Engineer: The target is a NadR/Ttd14 AAA domain-containing protein from Hymenobacter: MDTLPVTNSSDSTPHAPVRVVLLGAESTGKTTLCQALAAAYSTAWVPEYGRQLTEEKMGALTFADHLHIAQRHRELEDELAAQARQFLFVDTNAITTALYSYYYYQRCDPALLQLARDCRTRYAHTVVCQPSIPFEADGWRGPEALRNVQQGTTLMQLDLLGIPYTCVDGSVDERVRQVRALLG

The starting design is a 64-residue minibinder: SAIERFKELFREYVVPSDDVDFDALLDKMAENGDAIEIEEDDDGNPFFFINFDKFEDLLEELEN

The predicted pose of the binder on its target:
């Protein structure tokens, strides 16, 4: 007859973590913040698999690699969730991978779009890293103009999918504080 | 419209450059009709995409 509440003050059994995904274009500090959050909460974080694969292939990603990246990233999320306590911080998700597939190949595998759509229900919190760091204010030069458009595209996609998000800016410490306030 | 919403999001969350008029860039992307694409998946969910080659072409035109 005894049922314990999930909030459990005495439960030593791990529960599925609350997933918090960090999104944002290149050079917005996603990875640094993800690592800082994992340290602050003494938990796991999921690195961006696409970066690893790009390094292994010396930048030569194919169209099919984008679906592979999203599938493998999902698997890594699930593997690392078993090691997480309370929160799992995730560096990007399939939404970003789908945008890159279209961005570079002008099309996206339907299976990859399904993975991006699934992001609507997979993460309790979506945090968007702003490009507001002063030394990155020159957003119109070459690659930075491209990165700024990618940032806007990410926000637009979240709106279109109906995914609520919280933007964070400032130093890494300020962003950690903003995320702590979000998470309670 | 989709382009007007994109411009709102961009102004609010992206720091503009003094070297390029970003509103002019977005207007050119919208006028050409193929640099910005909204597609639907099999279930009718909309996706907002940027055509990289077209965007780079437009950016080069503004810089010249």
């Amino acid at each position: 007859m005894d049922t314990l509440p999930v909030t459990n003050s005495s439960d030593s059994t791990p529960h599925a973590p609350v997933r918090v995904v960090l999104l944002g274009a290149e050079s917005t500090g996603k990875t640094t913040l993800c690592q800082a959050l994992a340290a602050a909460y003494s938990t796991a974080w999921v690195p961006e698999y696409g970066r690893q694969l790009t390094e292994e292939k010396m930048g030569a990603l194919t169209f099919a690699d984008h679906l592979h990246i999203a599938q493998r990233h999902r698997e890594l999320e699930d593997e690392l969730a078993a090691q997480a306590r309370q929160f799992l911080f995730v560096d990007t998700n399939a939404i970003t991978t789908a945008l890159y597939s279209y961005y570079y190949y002008q099309r996206c595998d339907p299976a990859l779009l399904q993975l991006a759509r699934d992001c609507r229900t997979r993460y309790a919190h979506t945090v968007v890293c702003q490009p507001s760091i002063p030394f990155e204010a020159d957003g119109w030069r070459g690659p930075e103009a491209l990165r700024n458009v990618q940032q806007g595209t990410t926000l637009m996609q979240l709106d279109l999918l109906g995914i609520p998000y919280t933007c964070v800016d400032g130093s890494v410490d300020e962003r950690v504080r903003q995320v702590r306030a979000l998470l309670g | 419209s989709a382009i007007e919403r994109f411009k709102e999001l961009f102004r609010e969350y992206v720091v503009p450059s003094d070297d390029v008029d970003f509103d002019a860039l977005l207007d050119k992307m919208a006028e050409n009709g193929d640099a910005i694409e909204i597609e639907e998946d099999d279930d009718g969910n909309p996706f907002f995409f940027i055509n990289f080659d077209k965007f780079e072409d437009l950016l080069e035109e503004l810089e010249n």

Where do they meet?

Analyst: All structures and binding outcomes here are computed, and none is measured. The binder's second strand lays F47, F48 and F49 across target helices bearing L99, Y102, L113, M156 and L160, with backbone hydrogen bonds to target Q157. On the first strand, binder E39 bonds to target Y102, and D41 pairs with target R117. The binder's helices reach target Y103, W140, V149 and L155. Every residue we discuss numbered above 64 is the target's; the rest are the binder's.

Engineer: Is the candidate with Y13R, D53N and E63M worth pursuing for binding?

Analyst: Yes, it is predicted to bind better than the start and becomes the running best. In helix 1, Y13 rests against target L155. Arginine keeps that contact, adds G152 and M156, and forms a salt bridge with D159 and a hydrogen bond to Y165. Its long stem and charged tip plausibly suit this greasy patch with an acidic edge. In helix 3, N53 grazes Q106 and M63 has no lasting contact, though no edit is isolated.

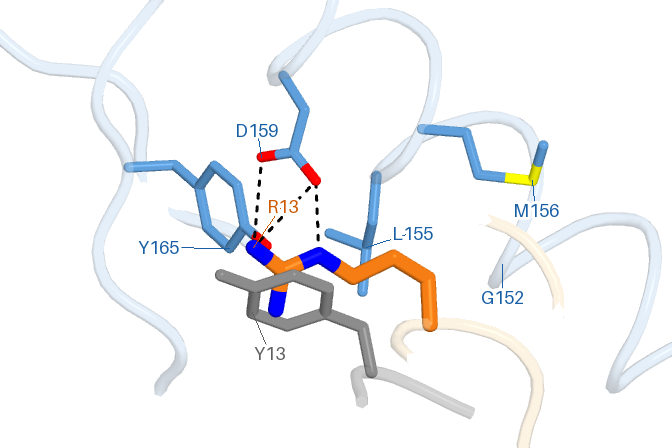
Y13R near target L155, D159 and Y165, with the old binder laid onto the new pose, the old side chain gray, the new one orange and target residues blue. Throughout, dashed lines are the polar contacts of just the one model drawn; the discussion ignores those that don't recur across predictions.

Engineer: Will P16F, S17G and F52M let the binder engage the target more strongly?

Analyst: No, about as strongly by prediction, so the running best stays. In the loop, F16 trades proline's backbone bond to target N148 for contact with F135, W140, A145 and V149, while G17 gives up A145. In helix 3, M52 keeps Y103 and adds V149. The gains and losses may cancel.

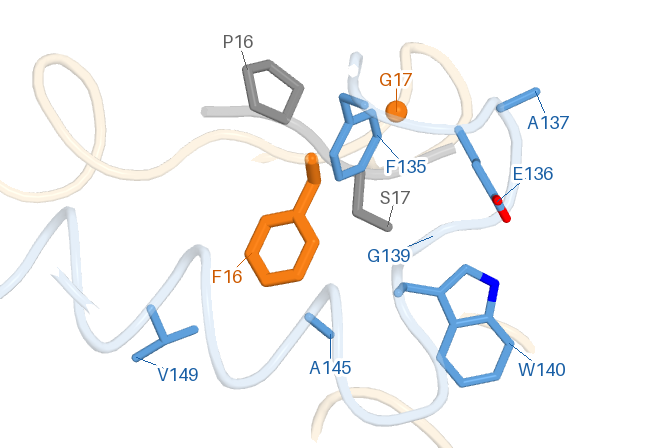
P16F and S17G beside target F135, W140, A145 and V149.

Engineer: Would swapping the running best for the V15H, P16F and L59I candidate improve our hit?

Analyst: No, it is a predicted setback. Loop residue H15 keeps valine's backbone bond to target N148 but loses its close fit there, and F16 loses proline's bond. The pose shifts, with F16 and helix 3's I59 both meeting W140, which apparently does not compensate.

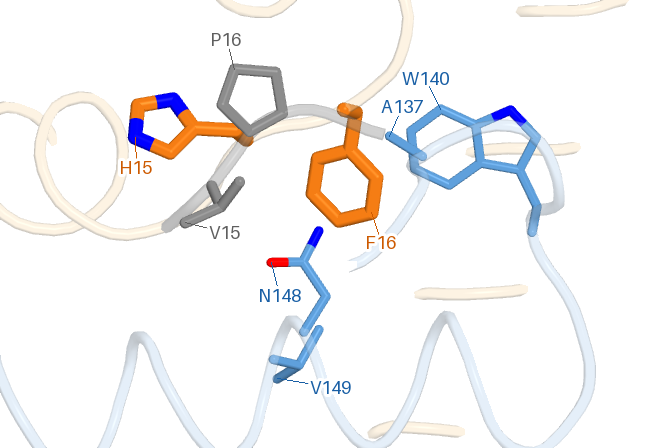
P16F and V15H with target W140, N148 and V149.

Engineer: Is a candidate carrying L9I, F47Y and F52Y worth pursuing?

Analyst: No, it is expected to bind worse. Binder F47 nestles among target L113, A116, R117, Q157 and L161. Tyrosine instead lies against Y102 and L113 and hydrogen-bonds to R117, so its hydroxyl may suit that largely nonpolar pocket poorly. In helix 1, I9 exchanges L160 for L155 and D159, while Y52 stays on Y103. Either could share the blame.

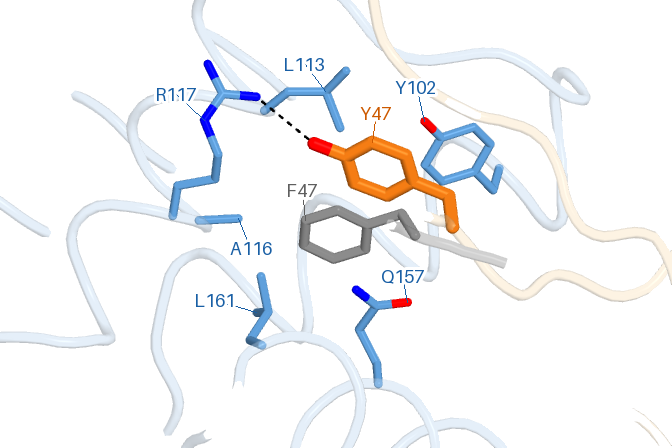
F47Y among target Y102, L113, R117 and L161.

Engineer: Will P16F with P46L make the binder engage more strongly?

Analyst: Yes, more strongly in the predictions, and both edits join the running best. F16 gives up the bond to target N148 and covers W140, A145 and V149. In strand 2, P46 leans on L160, whereas L46 makes a backbone bond to Q157. Removing proline's ring may let the strand settle better. Earlier candidates with P16F bring no gain, which hints at P46L without isolating it.

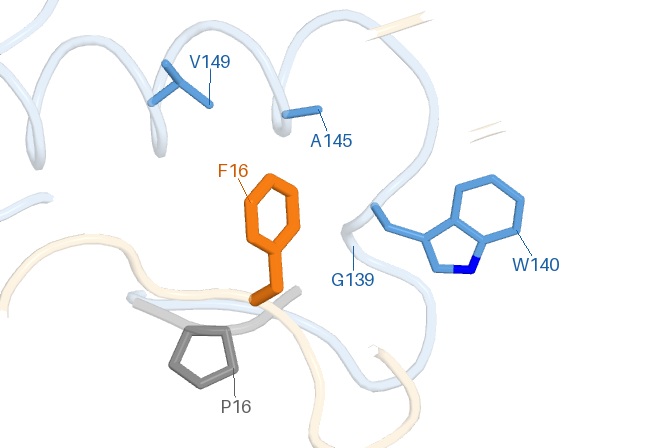
P16F alongside target W140, A145 and V149.

Engineer: Would switching to E39A and F55D improve our hit?

Analyst: No, the computed setback is large. Alanine cannot make E39's hydrogen bond to target Y102, and aspartate puts a charge where helix 3's F55 meets nonpolar V149. Both are plausible costs, but the binder cannot be placed reliably, so its new contacts are unknown.

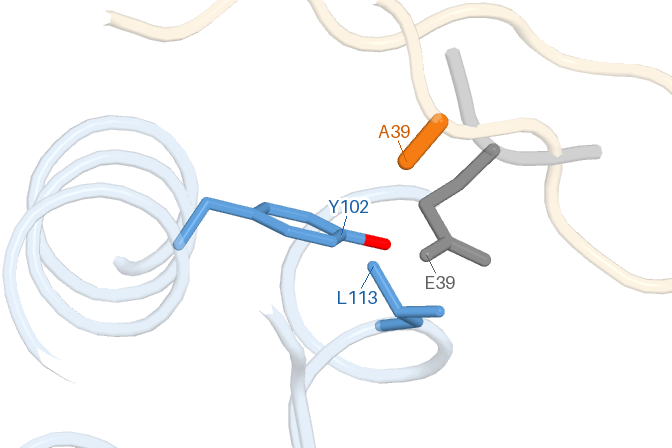
E39A with target Y102 and L113.

Engineer: Does the F6V, E39A and F49N candidate merit pursuing?

Analyst: No, its predicted binding is far worse. In helix 1, V6 only brushes target M156, where F6 sits firmly. A39 loses the bond to Y102, and N49 keeps Y102 but lets go of L99 and L113. F48's backbone bond to Q157 also disappears. With so much loosening at once, no single edit can be blamed.

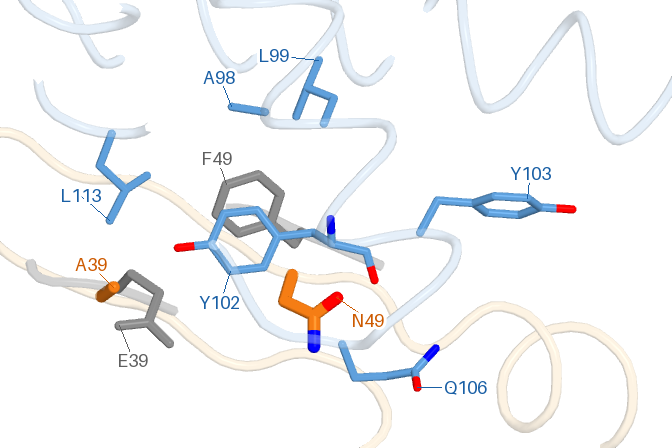
F49N and E39A near target L99, Y102 and L113.

Engineer: Will F47S and F52M strengthen engagement?

Analyst: No, the modelled binder engages less strongly. S47 only skims target Q157 and L160, and neighboring L46 loses its backbone bond to Q157. M52 keeps Y103 and L146, exchanging A145 for V149. The vacated pocket around L113 and L161 seems the likelier cost.

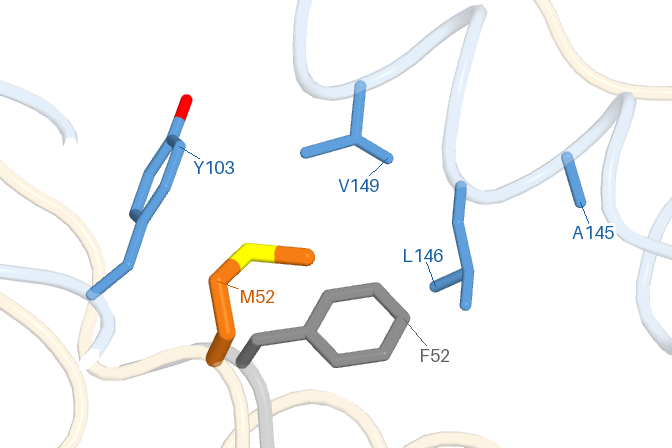
F52M with target Y103, A145, L146 and V149.

Engineer: Would replacing the running best with the S17G and F52M candidate help?

Analyst: No, it is predicted to be a lateral change, and neither edit is kept. G17 loses serine's contact with target A137, and M52 again exchanges A145 for V149. Methionine appears an adequate hydrophobic substitute, which adds to the suspicion on F47S in the previous candidate.

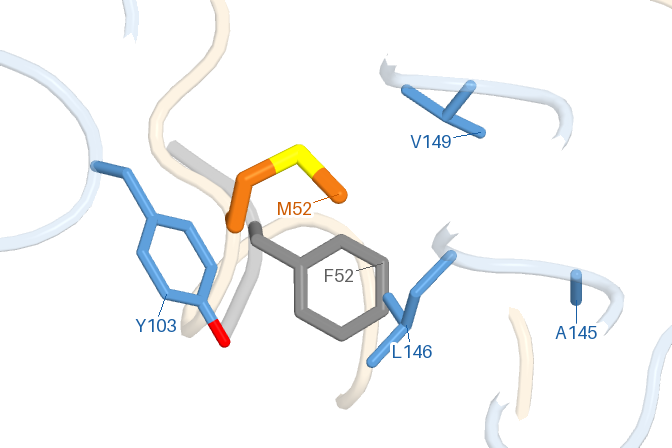
F52M beside target Y103, A145, L146 and V149.

Engineer: Is the combination of R5Y, D41N and F48K worth pursuing?

Analyst: No, it is computed to bind far worse, with no trustworthy placement on the target. R5, in helix 1, has little contact to lose. Neutral asparagine, however, cannot keep D41's salt bridge with target R117, and lysine brings a charge where F48 covers M156 and L160. Either could undermine the strands' fit.

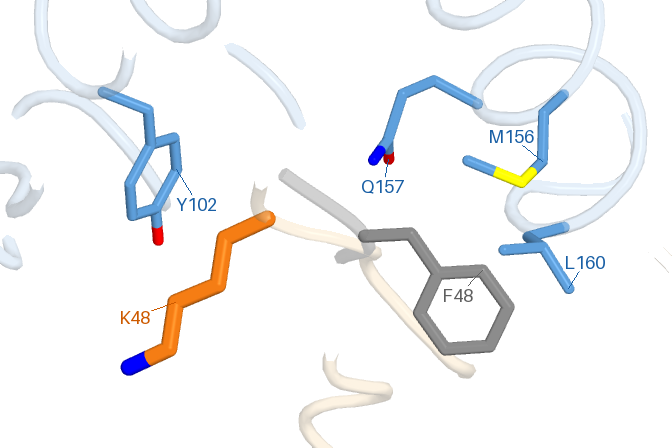
F48K with target M156, Q157 and L160.

Engineer: Will F49K and F52M let it engage more strongly?

Analyst: Yes, stronger binding is predicted, and this becomes the running best. K49 leaves target L99 and L113, stays against Y102 and hydrogen-bonds to the backbone of Q106. The pose shifts. M52 now makes a backbone-to-backbone bond with Y103 and also touches Y104, L146 and V149, while F6 gains G152 and T153. Lysine's stem may stand in for the ring while its tip reaches a polar partner. F52M comes with no gain elsewhere, so K49 or the pairing probably matters.

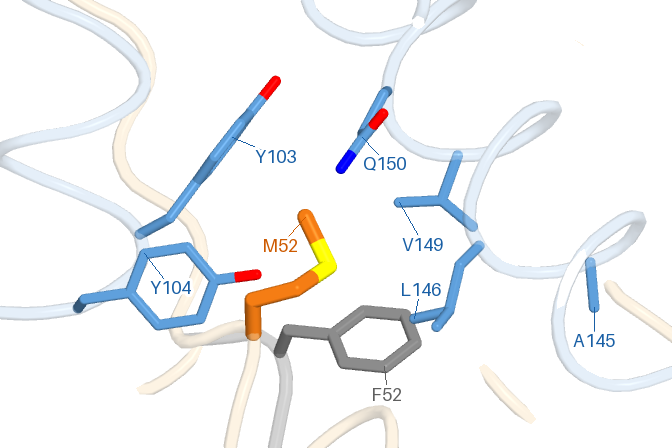
F52M among target Y103, Y104, L146 and V149.

Engineer: Would adopting V15H and E56A improve our hit?

Analyst: No, the prediction is a setback. H15 loses the backbone bond to target N148. In helix 3, E56 lies along L146, which alanine hardly reaches. Even a charged side chain can supply nonpolar contact through its stem, so both losses may count.

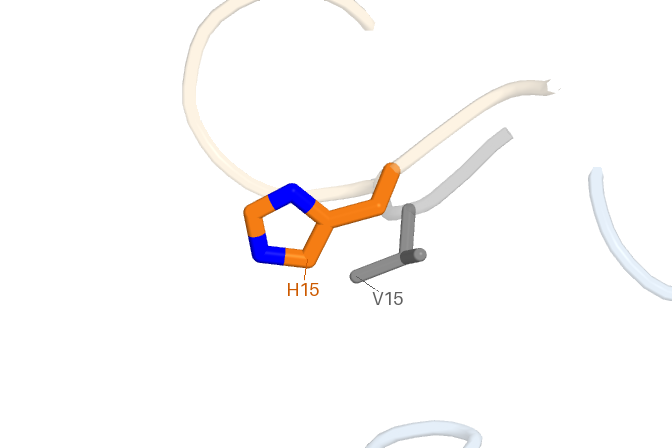
V15H, with no target residue close enough to be drawn.

Engineer: Is V15H together with F47S worth pursuing?

Analyst: No, it is expected to bind far worse. H15 retains the bond to target N148 this time, but S47 keeps none of F47's contacts with Y102, L113, R117, Q157 and L161. The binder shifts, and F6 leaves G152 and T153. That fits a role for F47 as an anchor, though histidine may contribute.

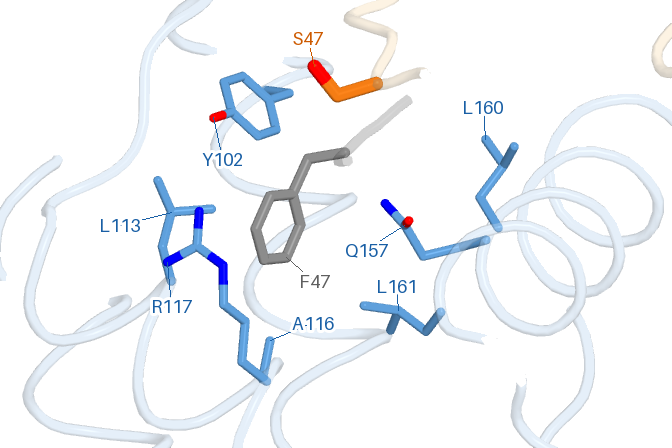
F47S amid target Y102, L113, R117, Q157 and L161.

Engineer: Will V15H, S17G and E56A give stronger engagement?

Analyst: No, the modelled engagement is far weaker. The bond to target N148 and the close contact with L146 go again, and binder L9 loses G152 and L155. Position 17 has no stable contact before or after, so its own contacts do not explain the larger drop. Glycine might loosen this version of the loop.

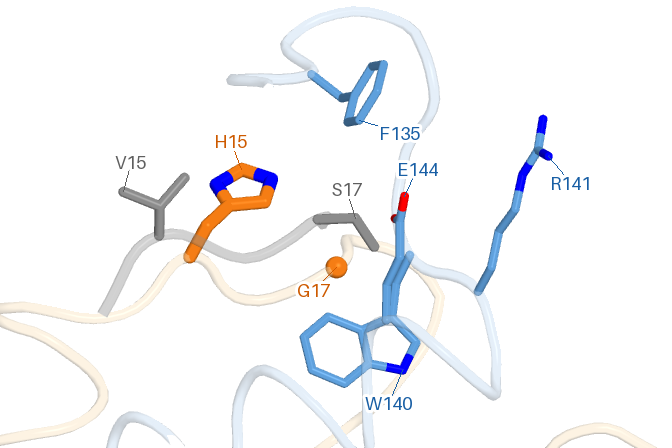
V15H and S17G near target F135, W140, R141 and E144.

Engineer: Would trading the running best for the F6N and L46M candidate be an improvement?

Analyst: No, a large setback is predicted. M46 preserves leucine's bond to target Q157 and its contact with L160. N6, though, loses G152 and T153 and scarcely reaches M156, while R5 and L9 also shed contacts. A small polar residue probably cannot seat helix 1 as the ring does.

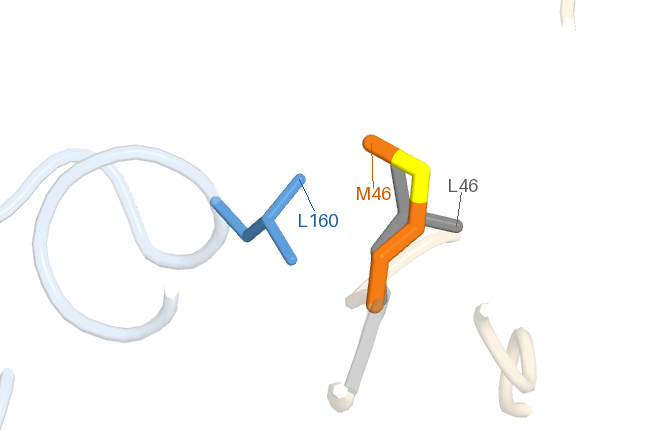
L46M next to target L160.

Engineer: Is the V15H, V20I and L59I candidate one to pursue?

Analyst: No, its computed binding is worse. H15 keeps the bond to target N148, loop residue I20 gains a glancing contact with R141, and I59 holds A145 but loses G142. These small changes do not clearly explain the outcome.

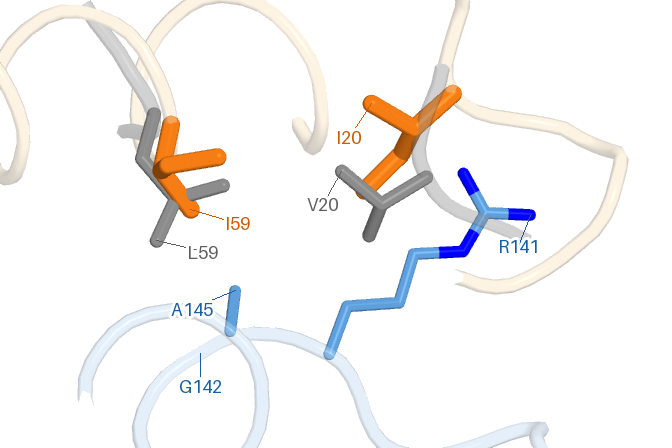
L59I and V20I with target R141, G142 and A145.

Engineer: Which design is best overall?

Analyst: The one carrying Y13R, P16F, P46L, F49K, F52M, D53N and E63M. It is predicted to bind far better than the start, with a confidently modelled interface. Its sequence is: SAIERFKELFRERVVFSDDVDFDALLDKMAENGDAIEIEEDDDGNLFFKINMNKFEDLLEELMN

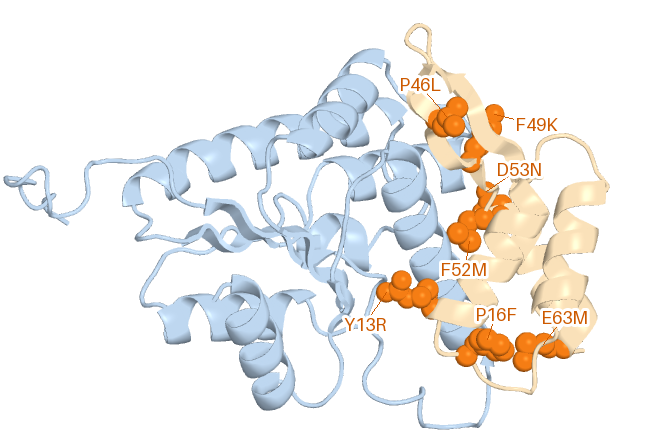
The whole final complex, with the target pale blue, the binder pale orange and side chains that differ from the start as orange spheres.

Engineer: What does this target want from a binder?

Analyst: Since the edits come in groups, each position's role is an inference. The predictions favor a hydrophobic center, with binder F47 in the pocket by target L113 and L161, F6 and F48 over T153 and M156, and M52 and F55 against L146 and V149. Backbone bonds hold it in register, from binder positions 46 and 48 to Q157, 52 to Y103, and 15 to N148.

Around that center they favor charged side chains with polar partners: R13 toward target Y165, E39 toward Y102, D41 toward R117 and K49 toward Q106. Positions 49 and 52 need not be aromatic, and leucine at 46 with phenylalanine at 16 is preferred to the two prolines.

They disfavor candidates that shrink F6 or F47, add a hydroxyl to F47, put a charge at 48 or 55, or remove the acidic side chains at 39, 41 or 56. Every candidate with histidine at 15 is also predicted to bind worse, so valine is the safer choice there.